# Design review of a minibinder against an Erysipelothrix response regulator

The binder covered a mostly helical surface of an Erysipelothrix response regulator receiver domain protein, where small and hydrophobic side chains lay among charged ones. Binding was never measured; all structures and outcomes here were computed predictions.

Target sequence: MKLLLVEDDRAISRSLKYILEKEGYLVDAVFSVQEAERFLGLNHYNIHILDVRLPDGTGFDICTFIRQQSEAPILFLSVENEEDSIVEGLTRGGDDYIIKPFKSKELLVRLQKLLKKHEKHVFIDGDMSIDMQSGIVKFGHEMVNLSTIEYRLLLFFISHINEIVKREDLYELIWDSMEYVNDNALSASIKRLREKFNGELDIVTVRGQGYRYKHENTQR

Starting 68-residue binder: MGTFVVLDPELNMYVVRVTRDEFLEMAREFVEEIRKNGNYEGYRFFFSDDDEEVSADIDELEEYLERQ

Backbone model:
């Protein structure tokens, strides 16, 4: 797990890095907004720890920058009596906060919970991502609006990845109001789904059986 | 004014705001107490102010203190 730590106090930063590395994280420690943005331009991180107050801005500026390119968890380090800052951080897309001073065990538990929650709810295939908890679908950095039918199809294929899904099961899923639809309606819906991702979803027809979403399984 | 951090062997973190002179005094007391008790494995010490940074185990901290 690769972690970005943004904290300008060097003793705090080095002590946190020591703790995190003992827990098996690969830690990049930076000390300013400018440095954080440079590292984010060159690296991908599984989780971020952001001090709210920095010499050249705020951790919220970094959070906004991260959210343009990643849904990976963000944990803020805040100071006591800054309730408005906590609300702002969570509104800008932060996932949790911890108030200084804090215990190392509390920090580690919060990080583990955020990583587990994120892993369970996000599916990624190339430039496509879906957060199955929020329902947000993206292609690259752009939000993609799916119809109800298209979204249900995508989720069903993801839950049966690399498996043949029978046409009958797809009809039942999509049109559970007991209306009969023909193969043209199903194939048109799948075509529209593919087009919204520039044909990059590897959903193939399996002749005489149904459809299969092919994906290299990188673990769920 | 600076920040002094002590990590004990269980990774409990103790943070205090101190001058450099206060850091040196506290660090010497820590080294003496830990050496006297014979249980010094796993401690880490960090200090920073505008002028310097220290990151050390107990042996490295003791050596640093001798140079001061």
């Amino acid at each position: 797990m690769k972690l970005l730590l943004v904290e300008d106090d060097r003793a705090i930063s080095r002590s946190l890095k020591y703790i995190l590395e003992k827990e098996g994280y690969l830690v990049d420690a930076v000390f300013s907004v400018q440095e954080a943005e440079r590292f984010l331009g060159l690296n991908h991180y599984n989780i971020h720890i952001l001090d709210v107050r920095l010499p050249d801005g705020t951790g919220f500026d970094i959070c906004t920058f991260i959210r343009q390119q990643s849904e990976a968890p963000i944990l803020f380090l805040s100071v006591e009596n800054e309730e408005d800052s906590i609300v702002e951080g969570l509104t800008r897309g932060g996932d949790d906060y911890i108030i200084k001073p804090f215990k190392s065990k509390e920090l580690l538990v919060r990080l583990q919970k955020l990583l587990k929650k994120h892993e369970k709810h996000v599916f990624i295939d190339g430039d496509m991502s879906i957060d199955m908890q929020s329902g947000i679908v993206k292609f690259g950095h752009e939000m993609v609006n799916l119809s109800t039918i298209e979204y249900r199809l995508l989720l069903f294929f993801i839950s049966h990845i690399n498996e043949i899904v029978k046409r009958e099961d797809l009809y039942e899923l999509i049109w559970d109001s007991m209306e009969y639809v023909n193969d043209n309606a199903l194939s048109a819906s799948i075509k529209r789904l593919r087009e919204k991702f520039n044909g990059e979803l590897d959903i193939v027809t399996v002749r005489g059986q149904g459809y299969r979403y092919k994906h290299e399984n990188t673990q769920r | 004014m600076g920040t002094f951090v002590v990590l004990d062997p269980e990774l409990n973190m103790y943070v205090v705001r101190v001058t450099r002179d206060e850091f040196l005094e506290m660090a010497r007391e820590f080294v003496e107490e830990i050496r006297k008790n014979g249980n010094y494995e796993g401690y880490r010490f960090f200090f920073s102010d505008d002028d310097e940074e220290v990151s050390a185990d107990i042996d490295e901290l003791e050596e640093y203190l001798e140079r001061q």

The binder laid four strands against the target helix bearing R10, A11, R14, S15, Y18 and I19, also reaching target D9, F102 and S104. Each candidate was made from, and compared with, the best design so far, the incumbent. Below, residues are the binder's unless labelled as the target's.

1. L7I changed a first-strand leucine touching target S15, Y18 and I19; E53Y replaced a fourth-strand glutamate salt-bridged to target R10 and R14. Predicted affinity increased, and this became the incumbent. I7 kept those partners, Y53 lay against both arginines, and E10 gained a backbone hydrogen bond to target K105. Better packing may have outweighed the lost salt bridges.

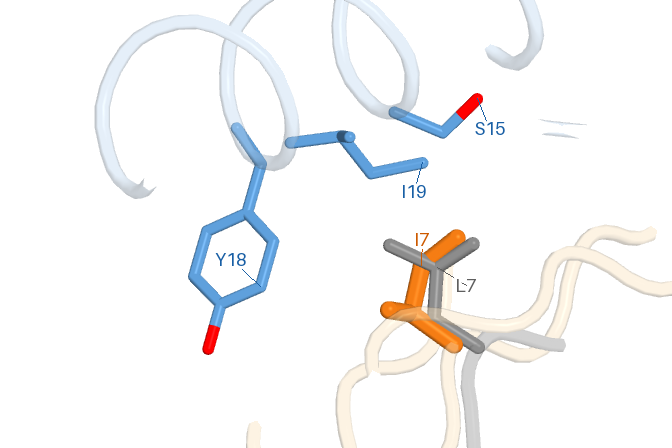
L7I beside target S15, Y18 and I19, with the old side chain gray, the new orange and target residues blue. Here and below, any dashes link polar atoms that lie close in one sampled model; the text counts only contacts that most of the models share.

2. I7V shortened that isoleucine, and F46I replaced a third-strand ring covering target A11, R14, S15 and Y18. Together they gave much looser predicted binding. V7 kept its partners, but I46 missed target Y18, and S48 lost its hydrogen bond to target A11's backbone. The smaller side chains probably covered the helix poorly.

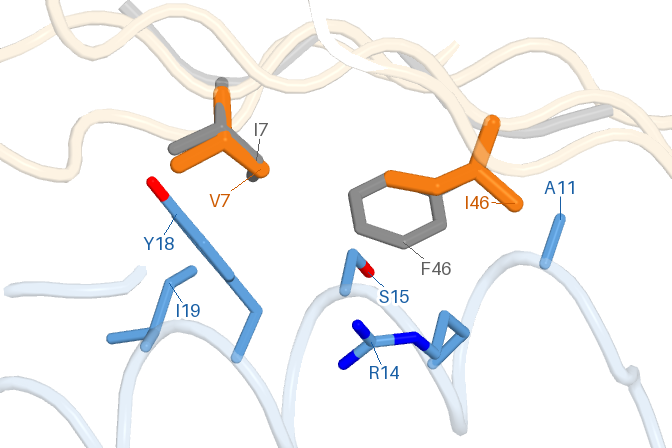
F46I and I7V with target A11, R14, S15, Y18 and I19.

3. M13Y replaced a second-strand methionine contacting target L16, I19 and F102, while F46Q made the helix-covering position polar. This variant was expected to bind far less strongly. It could not be placed reliably, so crowding at 13 and lost hydrophobic cover at 46 remained conjectures.

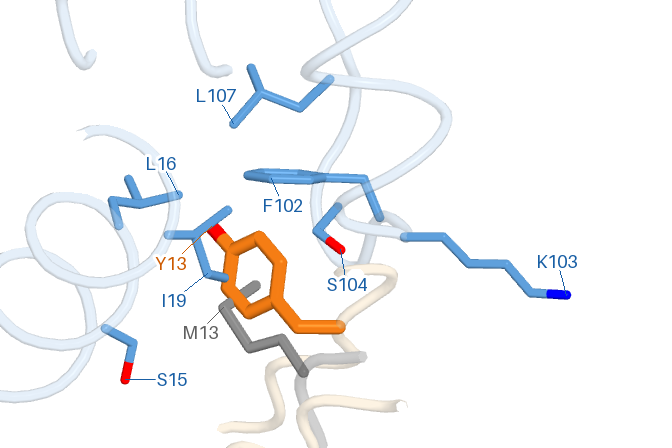
M13Y among target S15, L16, I19, F102, K103, S104 and L107.

4. R44M replaced a third-strand arginine resting on target Y18; S55E changed a fourth-strand serine without lasting target contact. Computed affinity rose, and both substitutions were carried forward. M44 still met target Y18, while E55 grazed target R14. Both made the binder more negative, which plausibly suited this arginine-bearing helix.

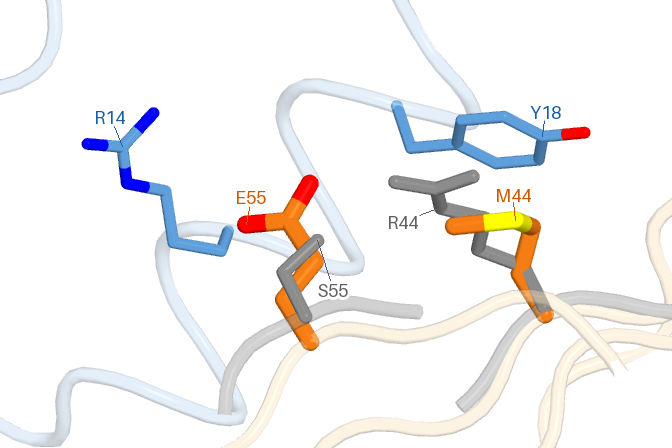
R44M and S55E near target R14 and Y18.

5. M44R restored arginine against target Y18, and Y53D removed the ring lying on target R10 and R14. Introducing them loosened modelled binding. R44 retained the tyrosine contact, and D53 touched target R10 and formed a salt bridge with target R14. That bridge apparently could not compensate for the pair's other effects.

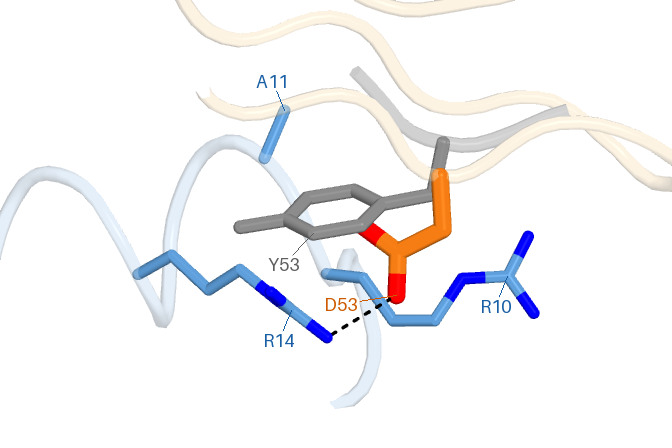
Y53D beside target R10, A11 and R14.

6. E10Q neutralized the loop residue with a backbone hydrogen bond to target K105; E55K reversed the charge near target R14. The candidate was predicted to bind less strongly. Q10 only brushed the lysine, and K55 made no persistent contact. Losing negative charge near two basic residues was a likely cause.

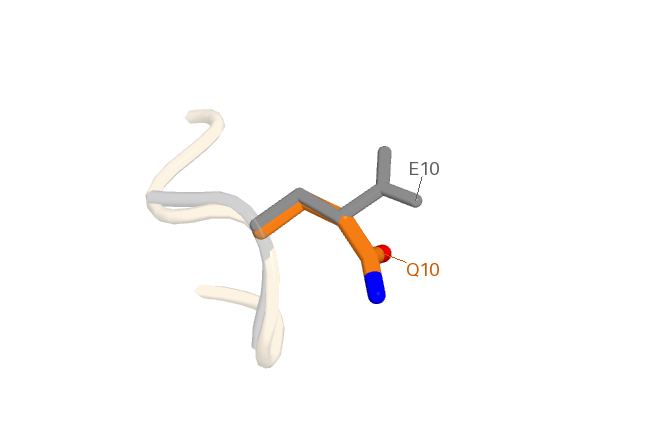
E10Q, with no target residue close enough to draw.

7. M44W enlarged the side chain on target Y18; S48V replaced a third-strand serine hydrogen-bonded to target D9 and the backbone of target A11. Predicted affinity fell sharply, and no dependable arrangement emerged. Valine lacked the hydroxyl for such bonds, although tryptophan's bulk could also have interfered.

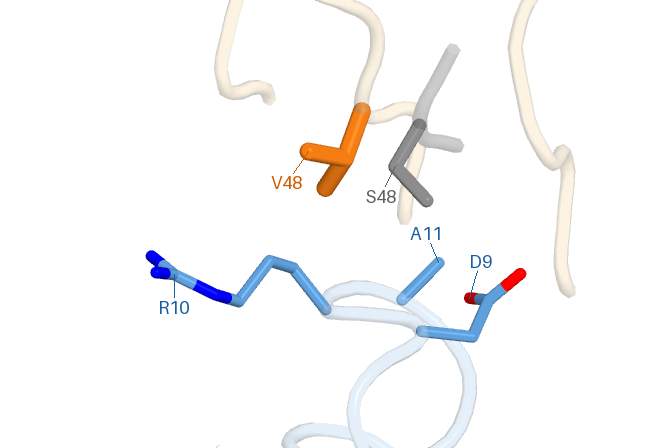
S48V beside target D9, R10 and A11.

8. L11D replaced a second-strand leucine touching target K22 and E23; N12D changed its neighbour, which skimmed target S104 and K105. The result was looser computed binding. D11 kept a backbone hydrogen bond to target S104 and gained a salt bridge to target K22, while D12 grazed only target S104. An exposed charge pair perhaps repaid too little of leucine's packing.

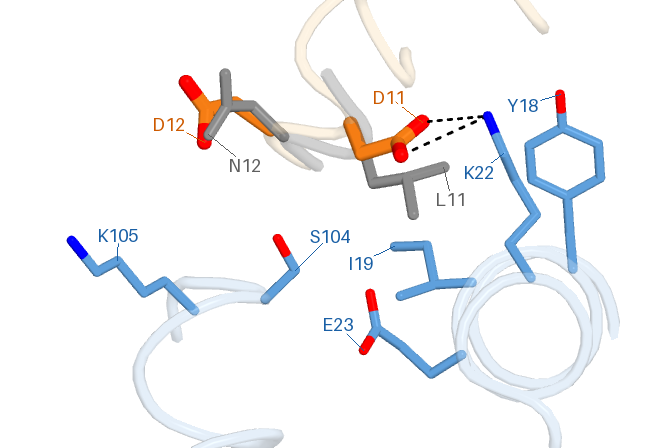
L11D and N12D with target Y18, I19, K22, E23, S104 and K105.

9. F30K, in the first helix, and Y40D, in a loop, replaced aromatics that had no sustained target contact. This variant was predicted to bind more strongly and became the incumbent. Neither new residue engaged the target, so the contacts did not explain the gain.

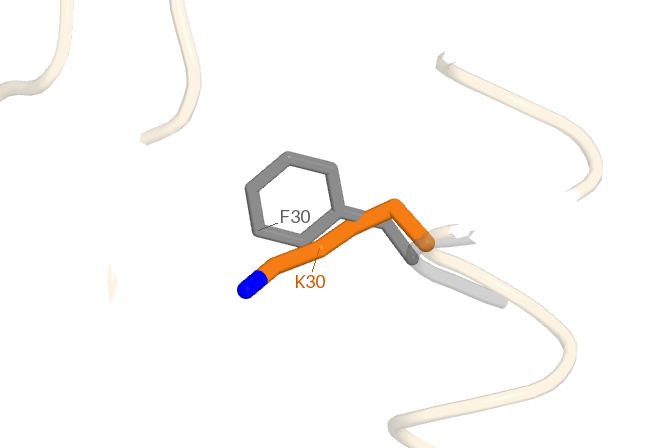
F30K, with no target residue within drawing range.

10. I7L restored leucine against target S15, Y18 and I19, and E10Q altered the residue bonded to target K105. Modelled affinity decreased. L7 kept the same partners and L11 regained target Y18, but Q10 only grazed the lysine. The weakened loop contact may have mattered, as may side-chain shape at 7.

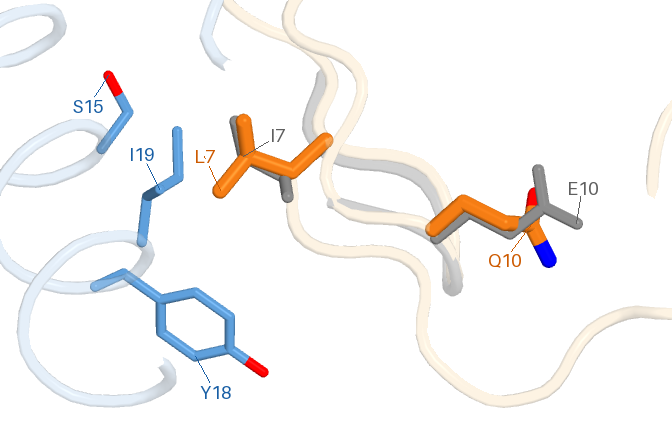
I7L and E10Q with target S15, Y18 and I19.

11. N12S shortened a residue lightly touching target S104 and K105, while M44R changed the methionine on target Y18. With both, predicted binding was much looser. R44 still met the tyrosine, S12 brushed only target S104, and E10 lost its backbone hydrogen bond. A disturbed loop and added positive charge were both plausible causes.

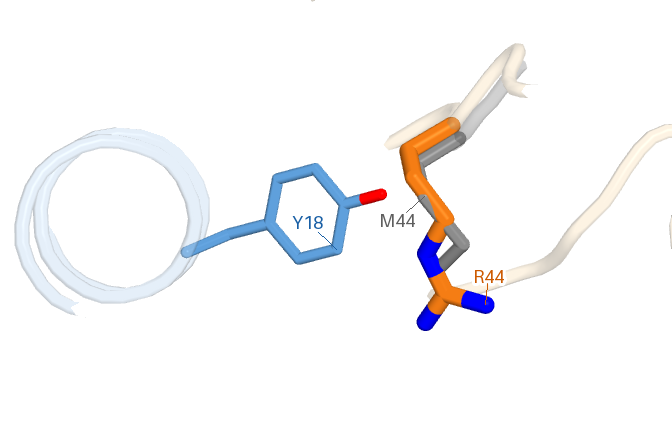
M44R beside target Y18.

12. M44R and Y53D were paired again on the newer incumbent, replacing side chains against target Y18, R10 and R14. The variant was expected to bind less strongly. Those contacts survived and D53 added a salt bridge to target R14, suggesting again that the uncharged pair suited this surface better.

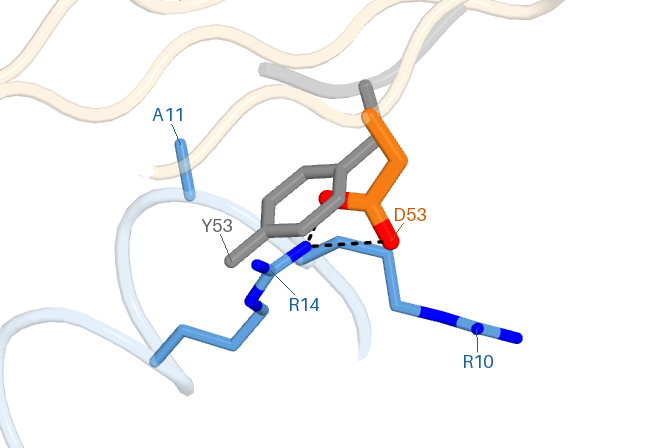
Y53D with target R10, A11 and R14.

13. G42I replaced a loop glycine grazing target Y18, and F46L removed the ring spanning the target helix. Computed affinity dropped steeply. I42 made no lasting contact, L46 lost target S15 and Y18, and contacts with target F102 and K105 disappeared elsewhere. Leucine probably lacked the reach, though losing glycine could also have strained the loop.

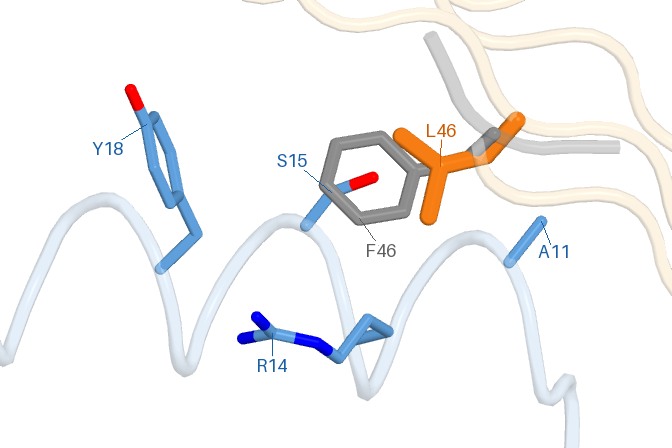
F46L against target A11, R14, S15 and Y18.

14. E10Q and E55K recurred, with E10 bonded to target K105 and E55 now salt-bridged to target R14. Introducing them loosened predicted binding. Q10 kept the backbone hydrogen bond this time, whereas K55 lost contact, pointing to charge as the likelier cause.

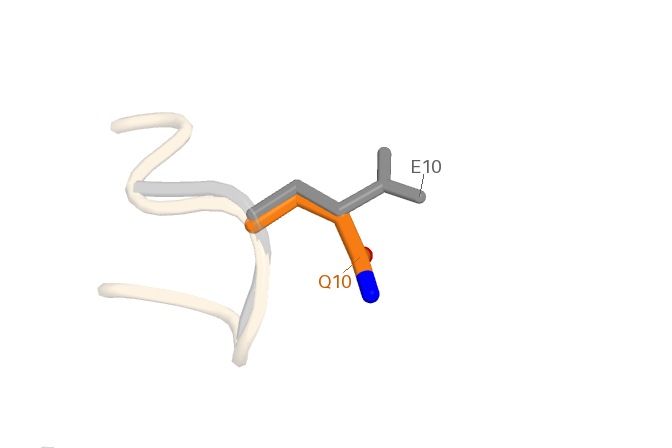
E10Q, with no target residue near enough to appear.

15. E10F placed a ring at the loop contact with target K105; S48R replaced the serine bonded to target D9 and A11. This candidate was predicted to bind far less strongly, and its placement was uncertain. Arginine may have been too large for the serine's site, though its effect was not isolated.

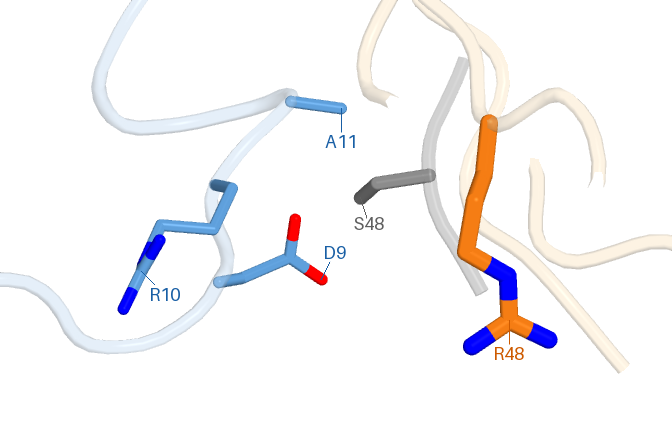
S48R near target D9, R10 and A11.

16. N12D added charge beside target S104 and K105, and F46N replaced the helix-covering ring with a small amide. Predicted affinity decreased greatly. D12 kept its light contacts; N46 hydrogen-bonded to target S15 but missed target Y18, and E10 lost its backbone bond. The new polar contact was apparently a poor exchange for aromatic packing.

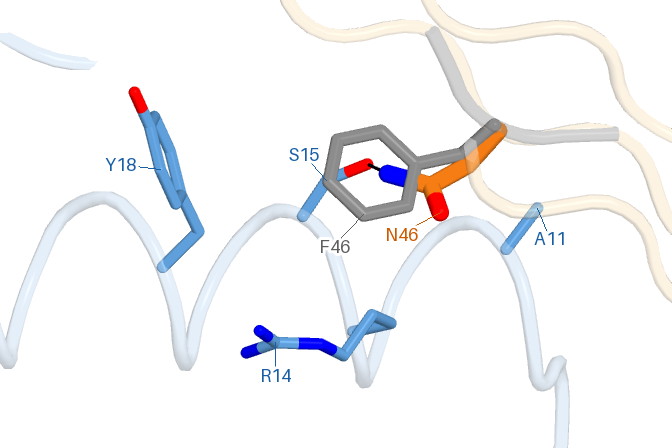
F46N against target A11, R14, S15 and Y18.

17. V5L enlarged a first-strand valine on target A11 and S15; Y53D replaced the ring on target R10 and R14. Modelled binding became much looser. L5 traded target A11 for target I12, which T3 stopped touching, and E10 lost its backbone bond. Although D53 formed a salt bridge with target R14, leucine may have unseated the strand.

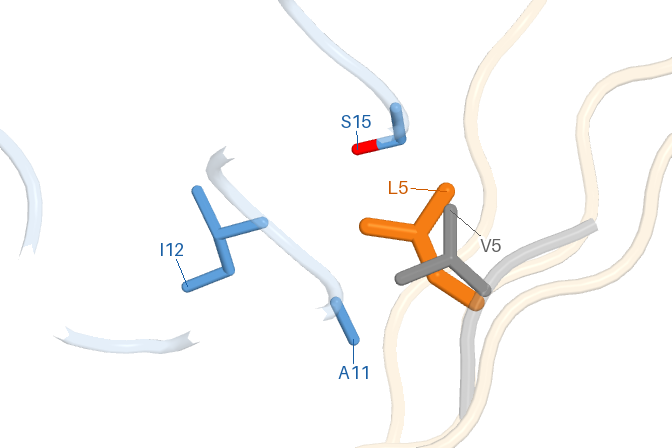
V5L beside target A11, I12 and S15.

18. V5A trimmed the same valine, and E55D shortened the glutamate paired with target R14. The variant was expected to bind less strongly. A5 scarcely reached target A11 and S15, and D55 lost the salt bridge, suggesting that both were too short.

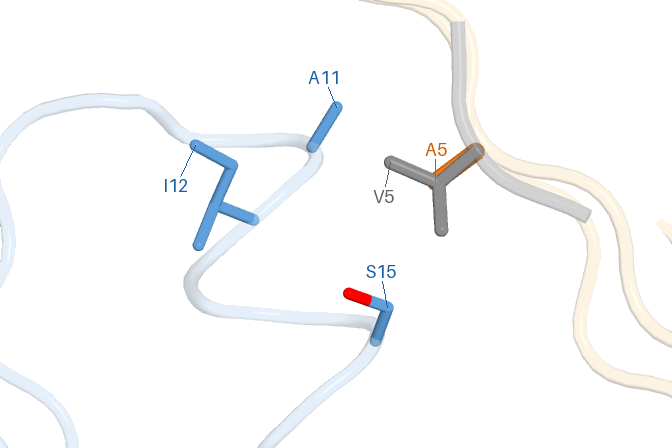
V5A beside target A11, I12 and S15.

Candidate 9 was the best overall, carrying L7I, F30K, Y40D, R44M, E53Y and S55E. Its predicted binding was far better than the starting design's, with a confidently modelled interface.

Final sequence: MGTFVVIDPELNMYVVRVTRDEFLEMAREKVEEIRKNGNDEGYMFFFSDDDEYVEADIDELEEYLERQ

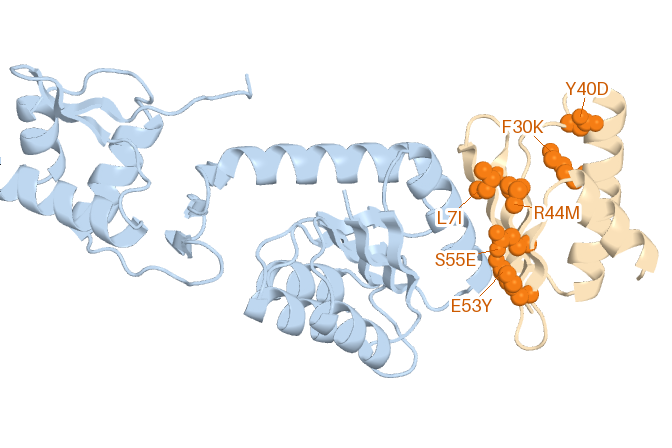
The final complex, target pale blue and binder pale orange, with side chains that differ from the start as orange spheres.

Because substitutions came in pairs, preferences at single positions remained inferences. The predictions favored a hydrophobic strand face fitted to the target helix: aromatic F46 spanning target A11 to Y18, branched V5 and I7 around target S15, and flexible methionines at 13, against target L16, I19 and F102, and at 44, on target Y18.

Around that face, they favored a small hydroxyl at 48, joining T3 and R17 at target D9; a ring at 53 on target R10 and R14; and glutamate at 55, long enough to reach target R14. E10 and L11 held the other edge through backbone hydrogen bonds to target K105 and S104. The predictions argued against removing the ring at 46, enlarging 48, resizing 5, placing positive charge at 44 or 55, or giving up packing merely to gain a salt bridge.